# Designing an antibody against Spirosoma ZapA

How does an antibody grip a helical surface where greasy side chains lie among charged and polar ones? It must cover the hydrocarbon while finding partners for the polar groups it buries. That is the problem posed by this site on the cell division protein ZapA from Spirosoma.

Target: MPTSAIEERPVNVKIAGISYKILVEPETEVFVRNAAERMQQLLDELKEEGIDNPGEAMMRIAFDGLVNKFRSDQQGQQLQQMLYKRIVQLDNVVTSA

Starting antibody Fv: VH: QVQLVQSGAEVKKPGSSVKVSCKASGGTFAIYNFSWVRQAPGQGLEWMGWIYPIYGATNYAQKFQGRVIITADESSNTAYMELNSLKSEDTAVYYCAKLGGLWLVRFPGSTRRGRDIWGQGTMVTVSS VL: DIVLTQTPLSLPVSLGDQASISCRSSQSLLDSNGDNNLHWYLQKPGQSPKLLIYKASNRASGVPDRFSGSGSGTDFTLKISRVEAEDLGVYFCSQISSDYRITFGAGTKLELK

Computed backbone of the complex, before any changes:
Amino acid sequence: MPTSAIEERPVNVKIAGISYKILVEPETEVFVRNAAERMQQLLDELKEEGIDNPGEAMMRIAFDGLVNKFRSDQQGQQLQQMLYKRIVQLDNVVTSA
Amino acid sequence: QVQLVQSGAEVKKPGSSVKVSCKASGGTFAIYNFSWVRQAPGQGLEWMGWIYPIYGATNYAQKFQGRVIITADESSNTAYMELNSLKSEDTAVYYCAKLGGLWLVRFPGSTRRGRDIWGQGTMVTVSS
Amino acid sequence: DIVLTQTPLSLPVSLGDQASISCRSSQSLLDSNGDNNLHWYLQKPGQSPKLLIYKASNRASGVPDRFSGSGSGTDFTLKISRVEAEDLGVYFCSQISSDYRITFGAGTKLELK
């Protein structure tokens, strides 16, 4: 039986002067391109700030991104909890009618 | 060479709302933060808030909390500032800016400041 | 919020004069790295503000050496050793707090007598 109905495609990106060929599903391609562009932008910003060491720059980018991911996840979870409570409230009204 | 290009001048009545756009253009790189600063005629600069578009994270000046909404469209590299319940005192030039050194996580160590990029400004006039 | 108080609000000069502008902060702007997070901007008529000095004393790229910044903690000074016509405009001090809130001084208009 086939392992996938969705054909992976190569995406070529360049980050910090290094080229990568990454195989992804079509729906992921835009995220890969956006991530590579953002990574390069942040590297350029850190270089303007005097952070030229690649290891230090990558650590700063990764940590800032992970902290912001956790903050965004927390905000999303709080919104989902509020929406869930509203849906339960609406469902109780409908089913008791 | 990245530029911030703002929407055109607007004339509004008291009680209405205005939404100003700010698009990064002239380069391949996205702007990772946008600040909004206004200036009434003959007056000083007044920071309104900022957004980090990828996270939707915002911070508003206390004076504008509840009246200002800052949003962004990451796919178009455009930020927006909406100011509600307009008064004549809101007549000002509204600037967007990418300010150097605005990281959400600050690391120890002294660094140079990255480049500031300012939009051309958008005049918003509120009159009856 | 951190309040920045600039003096004077208007500074009339002749070309070639020395000019001095003061900015006083309601709280210390010295951080744990030893940096003073006070910045100076120049806004020329009809233009957006331009960064002049960052972290109290560092000139931004392309800023002539006749501009100098000094001070620490709560008291800061911008000096122009010899005013030229292109220096006319409004000077603002600015700070970015540890919670990323930004404030500006009221501005100092440098203008010809």
């Amino acid at each position: 039986m086939p392992t996938s109905a969705i054909e992976e495609r190569p995406v070529n990106v360049k980050i910090a002067g290094i080229s990568y060929k990454i195989l992804v599903e079509p729906e992921t391609e835009v995220f890969v391109r956006n991530a590579a562009e953002r990574m390069q932008q942040l590297l350029d910003e850190l270089k303007e700030e005097g952070i030229d060491n690649p290891g230090e720059a990558m650590m700063r980018i990764a940590f800032d991104g992970l902290v912001n991911k956790f903050r965004s996840d927390q905000q999303g979870q709080q919104l989902q909890q509020m929406l869930y409570k509203r849906i339960v409230q609406l469902d109780n009204v409908v089913t008791s009618a | 060479q990245v530029q911030l290009v703002q929407s055109g001048a607007e004339v509004k009545k008291p009680g209405s709302s205005v939404k100003v756009s700010c698009k990064a253009s002239g380069g391949t790189f996205a702007i990772y933060n946008f600040s909004w600063v206004r200036q009434a005629p003959g007056q000083g600069l007044e920071w309104m808030g900022w957004i980090y578009p990828i996270y939707g994270a915002t911070n508003y000046a206390q004076k504008f909390q509840g009246r200002v909404i800052i949003t962004a469209d990451e796919s178009s590299n455009t930020a927006y500032m909406e100011l509600n319940s307009l008064k004549s005192e809101d007549t000002a030039v509204y600037y967007c800016a990418k300010l150097g050194g605005l990281w959400l996580v600050r690391f120890p160590g002294s660094t140079r400041r990255g480049r500031d990029i300012w939009g051309q400004g958008t005049m918003v006039t509120v009159s009856s | 919020d951190i309040v920045l108080t600039q003096t004077p609000l208007s500074l009339p000069v002749s070309l070639g004069d020395q000019a001095s502008i003061s900015c006083r902060s309601s709280q210390s702007l010295l951080d744990s790295n030893g940096d003073n997070n006070l910045h100076w901007y120049l806004q020329k008529p009809g233009q957006s503000p331009k960064l002049l000095i960052y972290k109290a004393s560092n000139r931004a790229s392309g800023v002539p050496d006749r501009f100098s910044g000094s001070g620490s903690g709560t008291d800061f000074t911008l000096k122009i050793s010899r005013v030229e016509a292109e220096d006319l405009g409004v000077y603002f001090c600015s700070q970015i707090s540890s919670d990323y809130r930004i404030t500006f001084g009221a501005g100092t208009k440098l203008e010809l007598k």

All structures and outcomes here are computed, and experiments might disagree. H: and L: denote the heavy and light chains, numbered sequentially rather than by an antibody scheme; unprefixed residues belong to the target. Each candidate is made from the parent, the best design so far.

## 1. H:L104->P + H:R112->Y

In CDR-H3, H:L104 rests against N68, while H:R112 hydrogen-bonds to the backbone of K47, E48 and E49. Do predictions make this pair worth synthesizing for tighter binding?

Result: No, it is predicted to bind worse. No reliable pose emerges. Proline may strain the loop, and tyrosine cannot reproduce arginine's multiple hydrogen bonds.

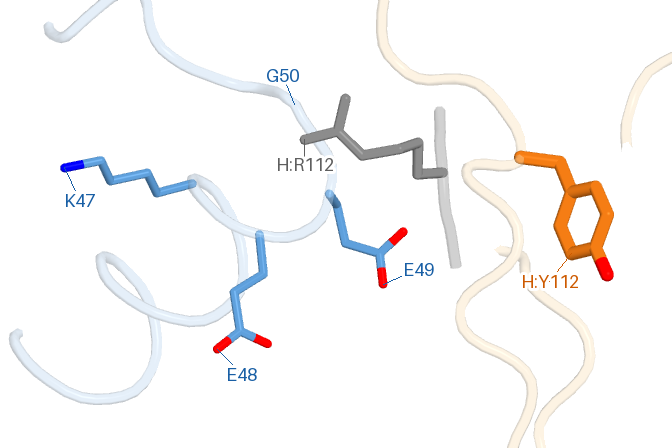
H:R112->Y near K47 to G50, with the old side chain gray, the new orange and target residues blue. Here and below, any dashes link polar atoms that lie close in one sampled model; the text counts only contacts that most of the models share.

## 2. H:F29->A + H:W103->L

H:F29, in CDR-H1, grazes Q41 and D44. H:W103, in CDR-H3, covers L42, E45, L46, E49 and D64 and hydrogen-bonds to E49. Does modelled recognition improve?

Result: Yes, predicted recognition improves greatly, and this becomes the parent. H:A29 makes no lasting contact. H:L103 nestles against L46, R60, I61 and D64, while H:L102 takes over L42, E45 and L46. Two leucines may fit here better than one bulky ring, though the alanine could also contribute.

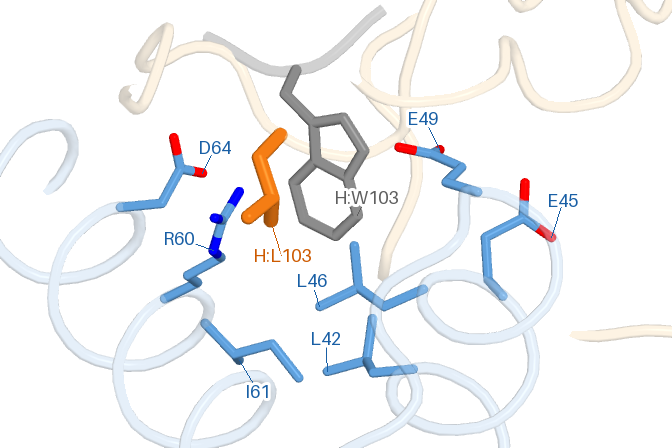
H:W103->L among L42, E45, L46, E49, R60, I61 and D64.

## 3. H:V105->T + H:P108->F

H:V105 lies against F63, D64 and V67, its backbone bonded to D64. The backbone of H:P108 bonds to R60. How does predicted affinity compare with the parent's?

Result: It is predicted to fall far short. The model finds no dependable pose. Threonine may bring a hydroxyl into a greasy patch, and losing proline may loosen the loop.

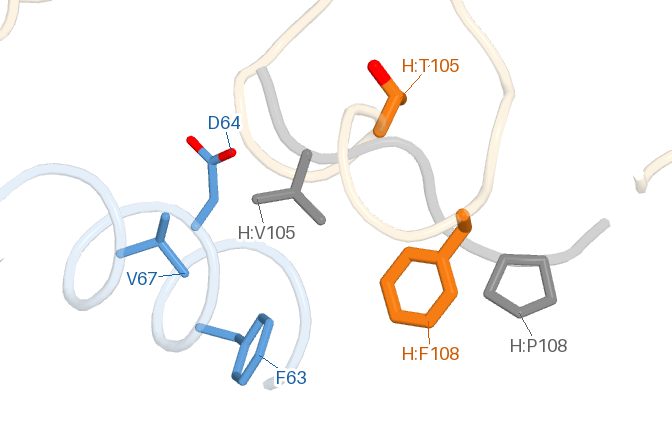
H:V105->T + H:P108->F overlaid on the parent's pose, with F63, D64 and V67.

## 4. H:L103->P + H:G114->F

H:L103 touches L46, R60, I61 and D64; H:G114 only brushes E49. Is better affinity expected?

Result: No, computed affinity is much poorer. Placement becomes uncertain. Both replacements restrict the backbone, possibly denying CDR-H3 its binding shape.

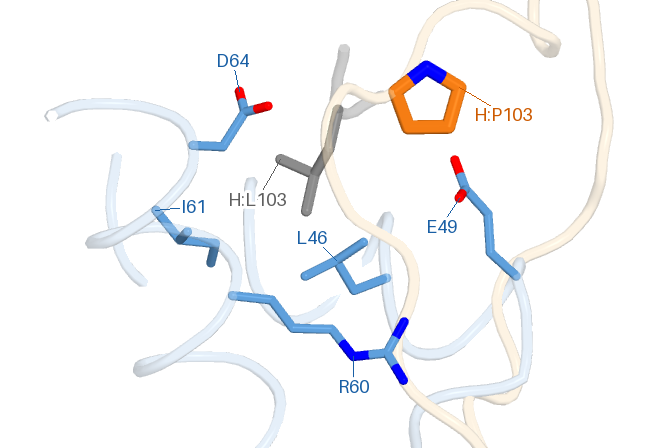
H:L103->P overlaid on the parent's pose, with L46, E49, R60, I61 and D64.

## 5. H:Y52->W + H:T111->S

H:Y52, in CDR-H2, hydrogen-bonds to D64 and leans on N68. H:T111 touches I51. Would predictions justify making this candidate?

Result: No, weaker binding is predicted. Neither new residue holds a contact. The pose shifts, gaining hydrogen bonds to E37 and E45 but losing H:K98's salt bridge to E45. Losing tyrosine's hydroxyl and threonine's methyl may each matter.

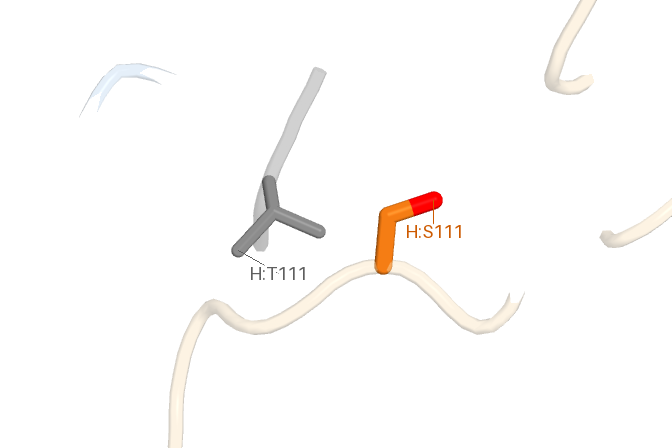
H:T111->S with the parent overlaid on the new pose and no target residue near enough to draw.

## 6. H:I31->R + H:Y52->K

H:I31 has no persistent contact, while H:Y52 engages D64 and N68. Is ZapA recognized better in the model?

Result: No, predicted recognition worsens. H:R31 only skims Q41 and D44, H:K52 holds nothing, and the shifted pose separates H:L102 from L46. Positive charge alone seems insufficient beside these acids.

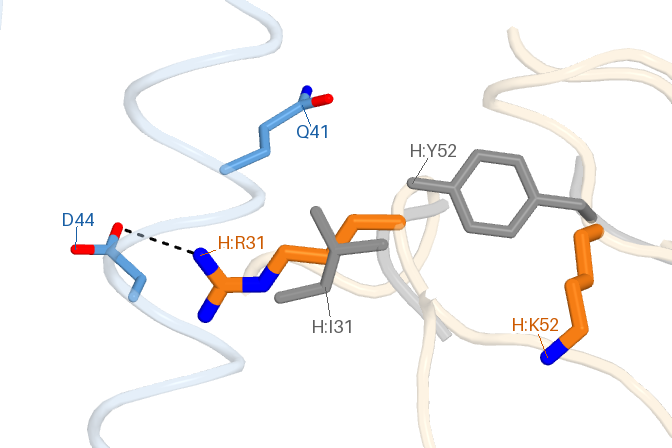
H:I31->R + H:Y52->K near Q41 and D44, with the parent overlaid on the new pose.

## 7. H:L104->P + H:R112->Y

In the current parent, H:L104 bonds through its backbone to D64, and H:R112 still holds the backbone of K47 to E49. Where does this pair's computed affinity stand now?

Result: Far below the parent's, by prediction. Again no pose is trustworthy. Proline lacks the backbone NH that a bond to D64 probably requires, although losing arginine may also hurt.

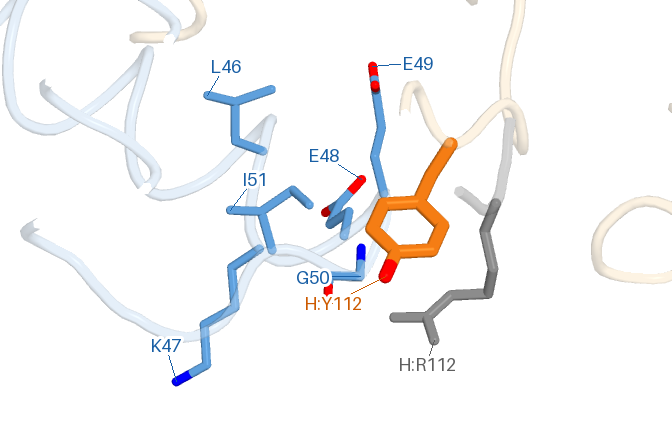
H:R112->Y overlaid on the parent's pose, with L46 to I51.

## 8. H:L102->P + H:R106->G

H:L102 covers L42, E45 and L46, and its backbone bonds to E49. H:R106 has no stable target partner. Does predicted affinity rise?

Result: No, it is predicted to drop sharply. No convincing complex forms. Proline removes a backbone donor and glycine adds flexibility, which together may disorder the loop.

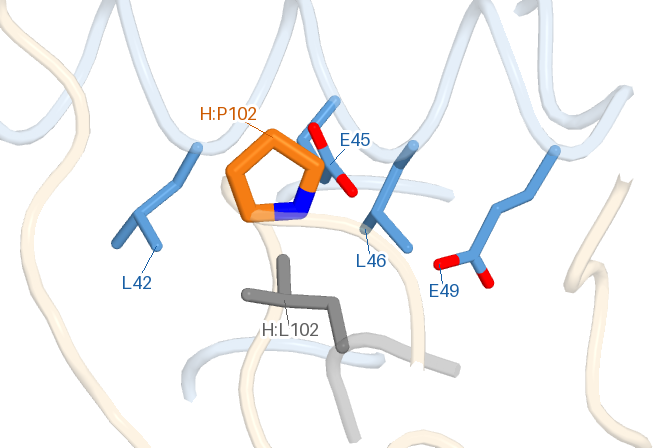
H:L102->P overlaid on the parent's pose, with L42, E45, L46 and E49.

## 9. H:T28->V + H:L102->D

H:T28 lightly touches Q41; H:L102 sits on L42, E45 and L46. Does the model recommend synthesis?

Result: No, binding is expected to be much worse. The pose is unresolved. Aspartate would put negative charge beside two leucines and two glutamates, a plausible but unisolated cause.

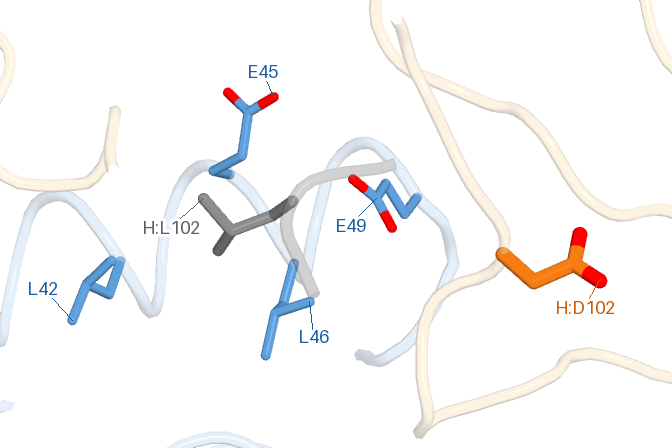
H:L102->D overlaid on the parent's pose, with L42, E45, L46 and E49.

## 10. H:Y52->S + H:T111->M

H:Y52 reaches D64 and N68, and H:T111 meets I51. Do these replacements improve predicted recognition?

Result: No, modelled recognition declines. H:M111 touches both E49 and I51, but H:S52 loses contact and H:L103 leaves I61. Serine's hydroxyl probably cannot reach as far as tyrosine's.

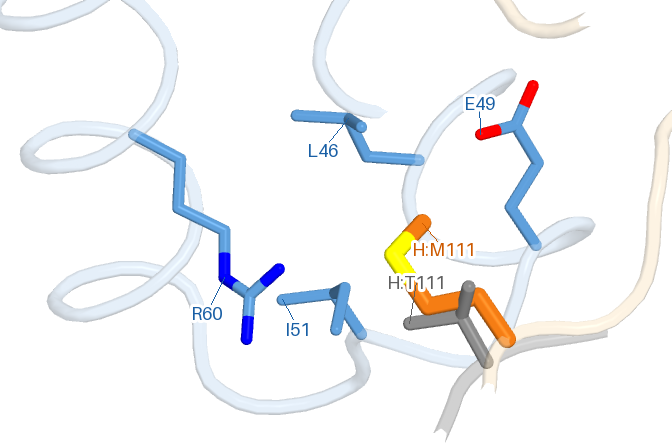
H:T111->M beside L46, E49, I51 and R60.

## 11. H:L103->W + H:V105->I

H:L103 contacts L46, R60, I61 and D64; H:V105 contacts F63, D64 and V67. How does this candidate's predicted affinity measure up?

Result: It trails the parent's by a wide predicted margin. No pose is credible. Extra bulk may crowd the interface, although the starting design accommodates this tryptophan.

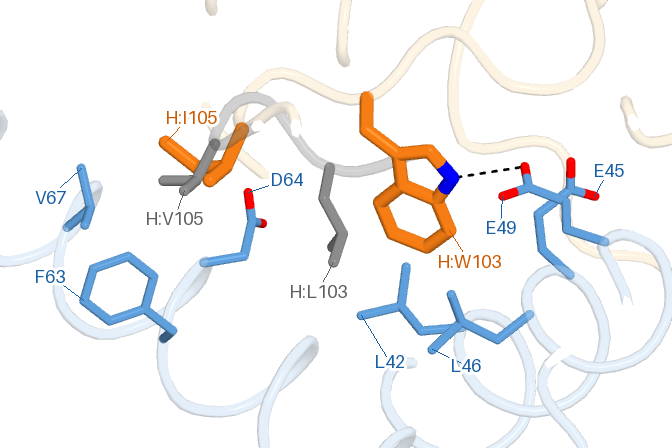
H:L103->W + H:V105->I with L42, E45, L46, E49, F63, D64 and V67.

## 12. H:L102->P + H:R112->F

Both old residues hydrogen-bond to E49; H:L102 also covers L42, E45 and L46, and H:R112 reaches K47 and E48. Is computed affinity higher?

Result: No, predicted affinity is poorer. In a shifted pose, H:P102 touches E45, L46 and E49, so proline can fit here. H:F112 disengages, and the lost hydrogen bonds may outweigh a new H:R115 salt bridge to E48.

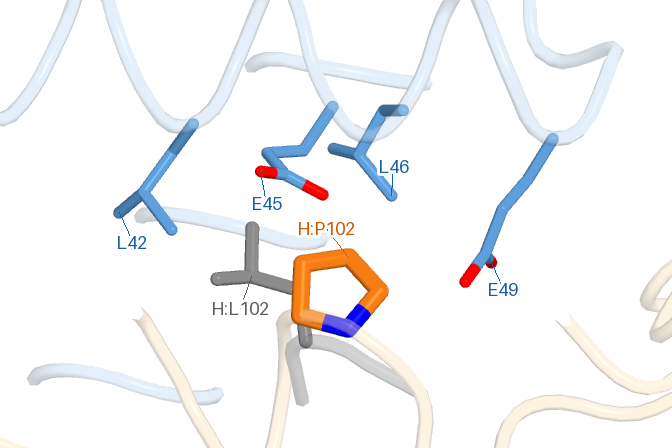
H:L102->P beside L42, E45, L46 and E49.

## 13. H:I31->F + H:L103->W

H:I31 lacks a regular partner, whereas H:L103 lies among L46, R60, I61 and D64. Is this worth making, going by predicted binding?

Result: No, far weaker binding is predicted. The model cannot settle on a pose. Both returns to tryptophan fare badly, suggesting this parent prefers leucine, though neither is tested alone.

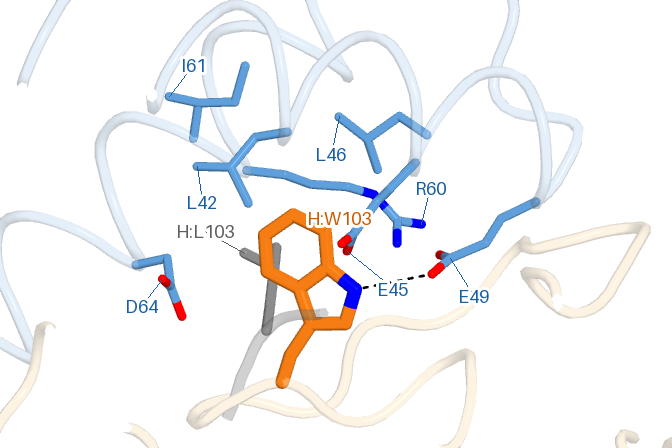
H:L103->W among L42, E45, L46, E49, R60, I61 and D64.

## 14. H:L102->W + H:G114->P

H:L102 spans L42, E45 and L46 and bonds to E49, which H:G114 just grazes. Does computed recognition benefit?

Result: No, predicted recognition deteriorates greatly. The binder has no reliable placement. Tryptophan may be too large, or proline too rigid.

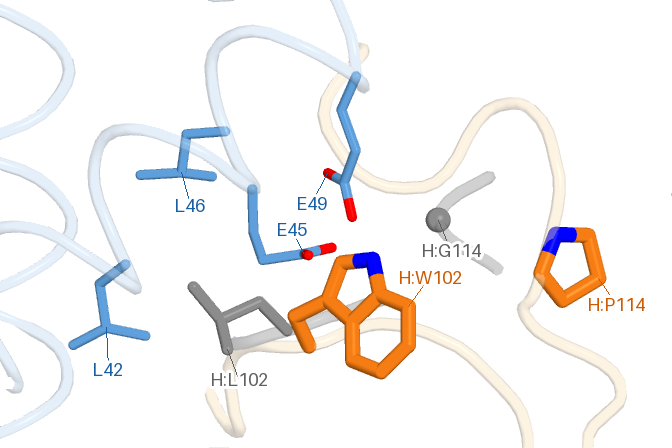
H:L102->W + H:G114->P with L42, E45, L46 and E49.

## 15. H:A57->S + H:T58->Y

In CDR-H2, H:A57 skims N68 and S72, and H:T58 skims Q75. How does modelled affinity compare with the parent's?

Result: It is predicted to outperform the parent, and replaces it. H:S57 hydrogen-bonds to N68 and touches R71. H:Y58 lies against Q75 and bonds to it through the backbone. At E45, H:Y32 gains a hydrogen bond as H:K98 loses its salt bridge. Firmer contact with the polar stretch of helix plausibly explains the gain.

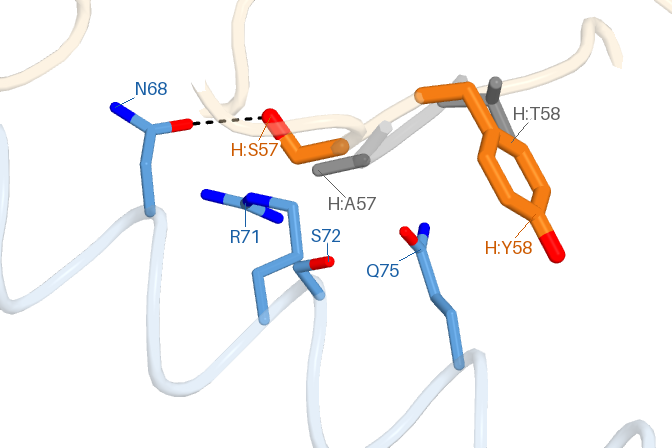
H:A57->S + H:T58->Y beside N68, R71, S72 and Q75.

## 16. H:N33->I + H:L104->N

H:N33 makes no consistent contact, and H:L104 holds D64 through its backbone. Should we expect better affinity?

Result: Yes, predicted affinity is better, giving a new parent. H:I33 stays off the target. H:N104 keeps the D64 bond and adds hydrogen bonds to N68 and R71, while H:Y52 bonds to D64. An amide probably suits these polar neighbors better than leucine, though isoleucine could help indirectly.

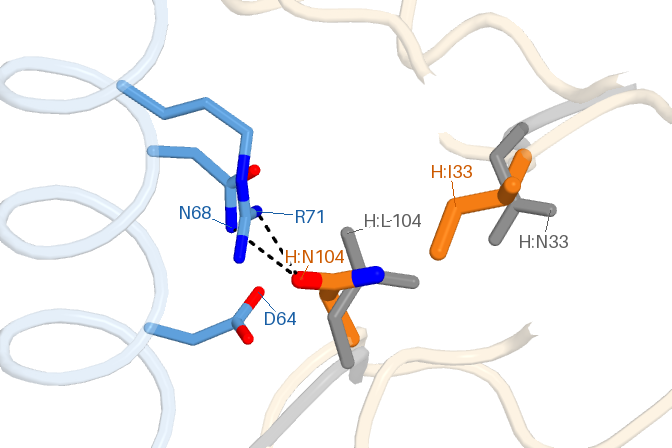
H:L104->N + H:N33->I with D64, N68 and R71.

## 17. H:Y52->F + H:S57->Y

H:Y52 hydrogen-bonds to D64. H:S57 hydrogen-bonds to N68 and touches R71 and S72. Do binding predictions support synthesis?

Result: No, it is predicted to bind far worse. H:F52 still touches N68, and H:Y57 reaches R71, S72 and Q75, but both hydrogen bonds vanish, as does H:Y32's to E45. Ring contacts apparently cannot replace well-placed hydroxyls.

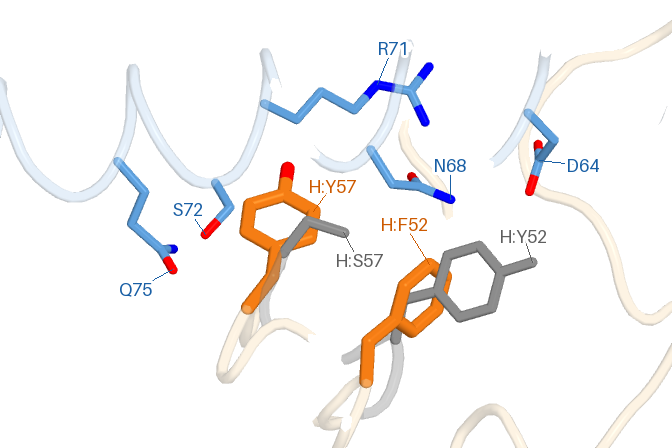
H:S57->Y + H:Y52->F with D64, N68, R71, S72 and Q75.

## The final design

The best design is candidate 16, carrying H:F29->A + H:N33->I + H:A57->S + H:T58->Y + H:W103->L + H:L104->N. It is predicted to bind far better than the start, with a confidently modelled interface.

Final sequence: VH: QVQLVQSGAEVKKPGSSVKVSCKASGGTAAIYIFSWVRQAPGQGLEWMGWIYPIYGSYNYAQKFQGRVIITADESSNTAYMELNSLKSEDTAVYYCAKLGGLLNVRFPGSTRRGRDIWGQGTMVTVSS VL: DIVLTQTPLSLPVSLGDQASISCRSSQSLLDSNGDNNLHWYLQKPGQSPKLLIYKASNRASGVPDRFSGSGSGTDFTLKISRVEAEDLGVYFCSQISSDYRITFGAGTKLELK

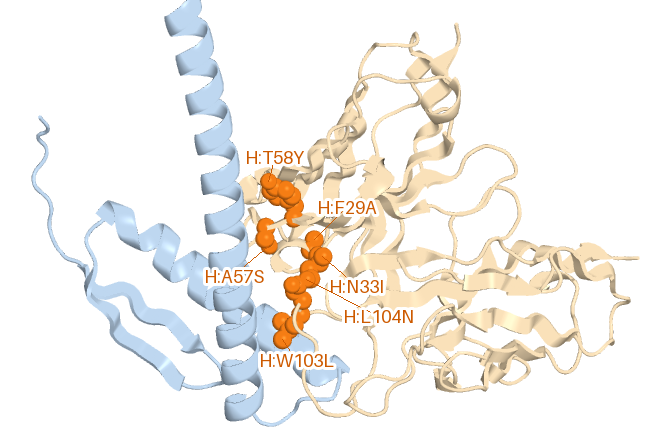
The final complex, with the target pale blue, the binder pale orange and replaced side chains as orange spheres.

## What does this target want?

The predictions favor a heavy-chain interface with modestly sized hydrophobic residues in CDR-H3: H:L102 and H:L103 around L46, and H:V105 against F63 and V67. The untested H:F107 covers M59, R60 and F63.

Around these, they favor precise hydrogen bonding: H:Y52 to D64, H:S57 to N68, H:N104 to N68 and R71, and H:R112 to the backbone of E48 and E49. H:Y58 extends the interface to Q75, while H:Y32 holds E45 and H:E74 pairs with R38.

They disfavor new prolines in CDR-H3, tryptophan at H:102 or H:103, an acid at H:102, aromatics at H:112, and every tested substitute for H:Y52. Since all replacements come in pairs, each single-position preference remains an inference.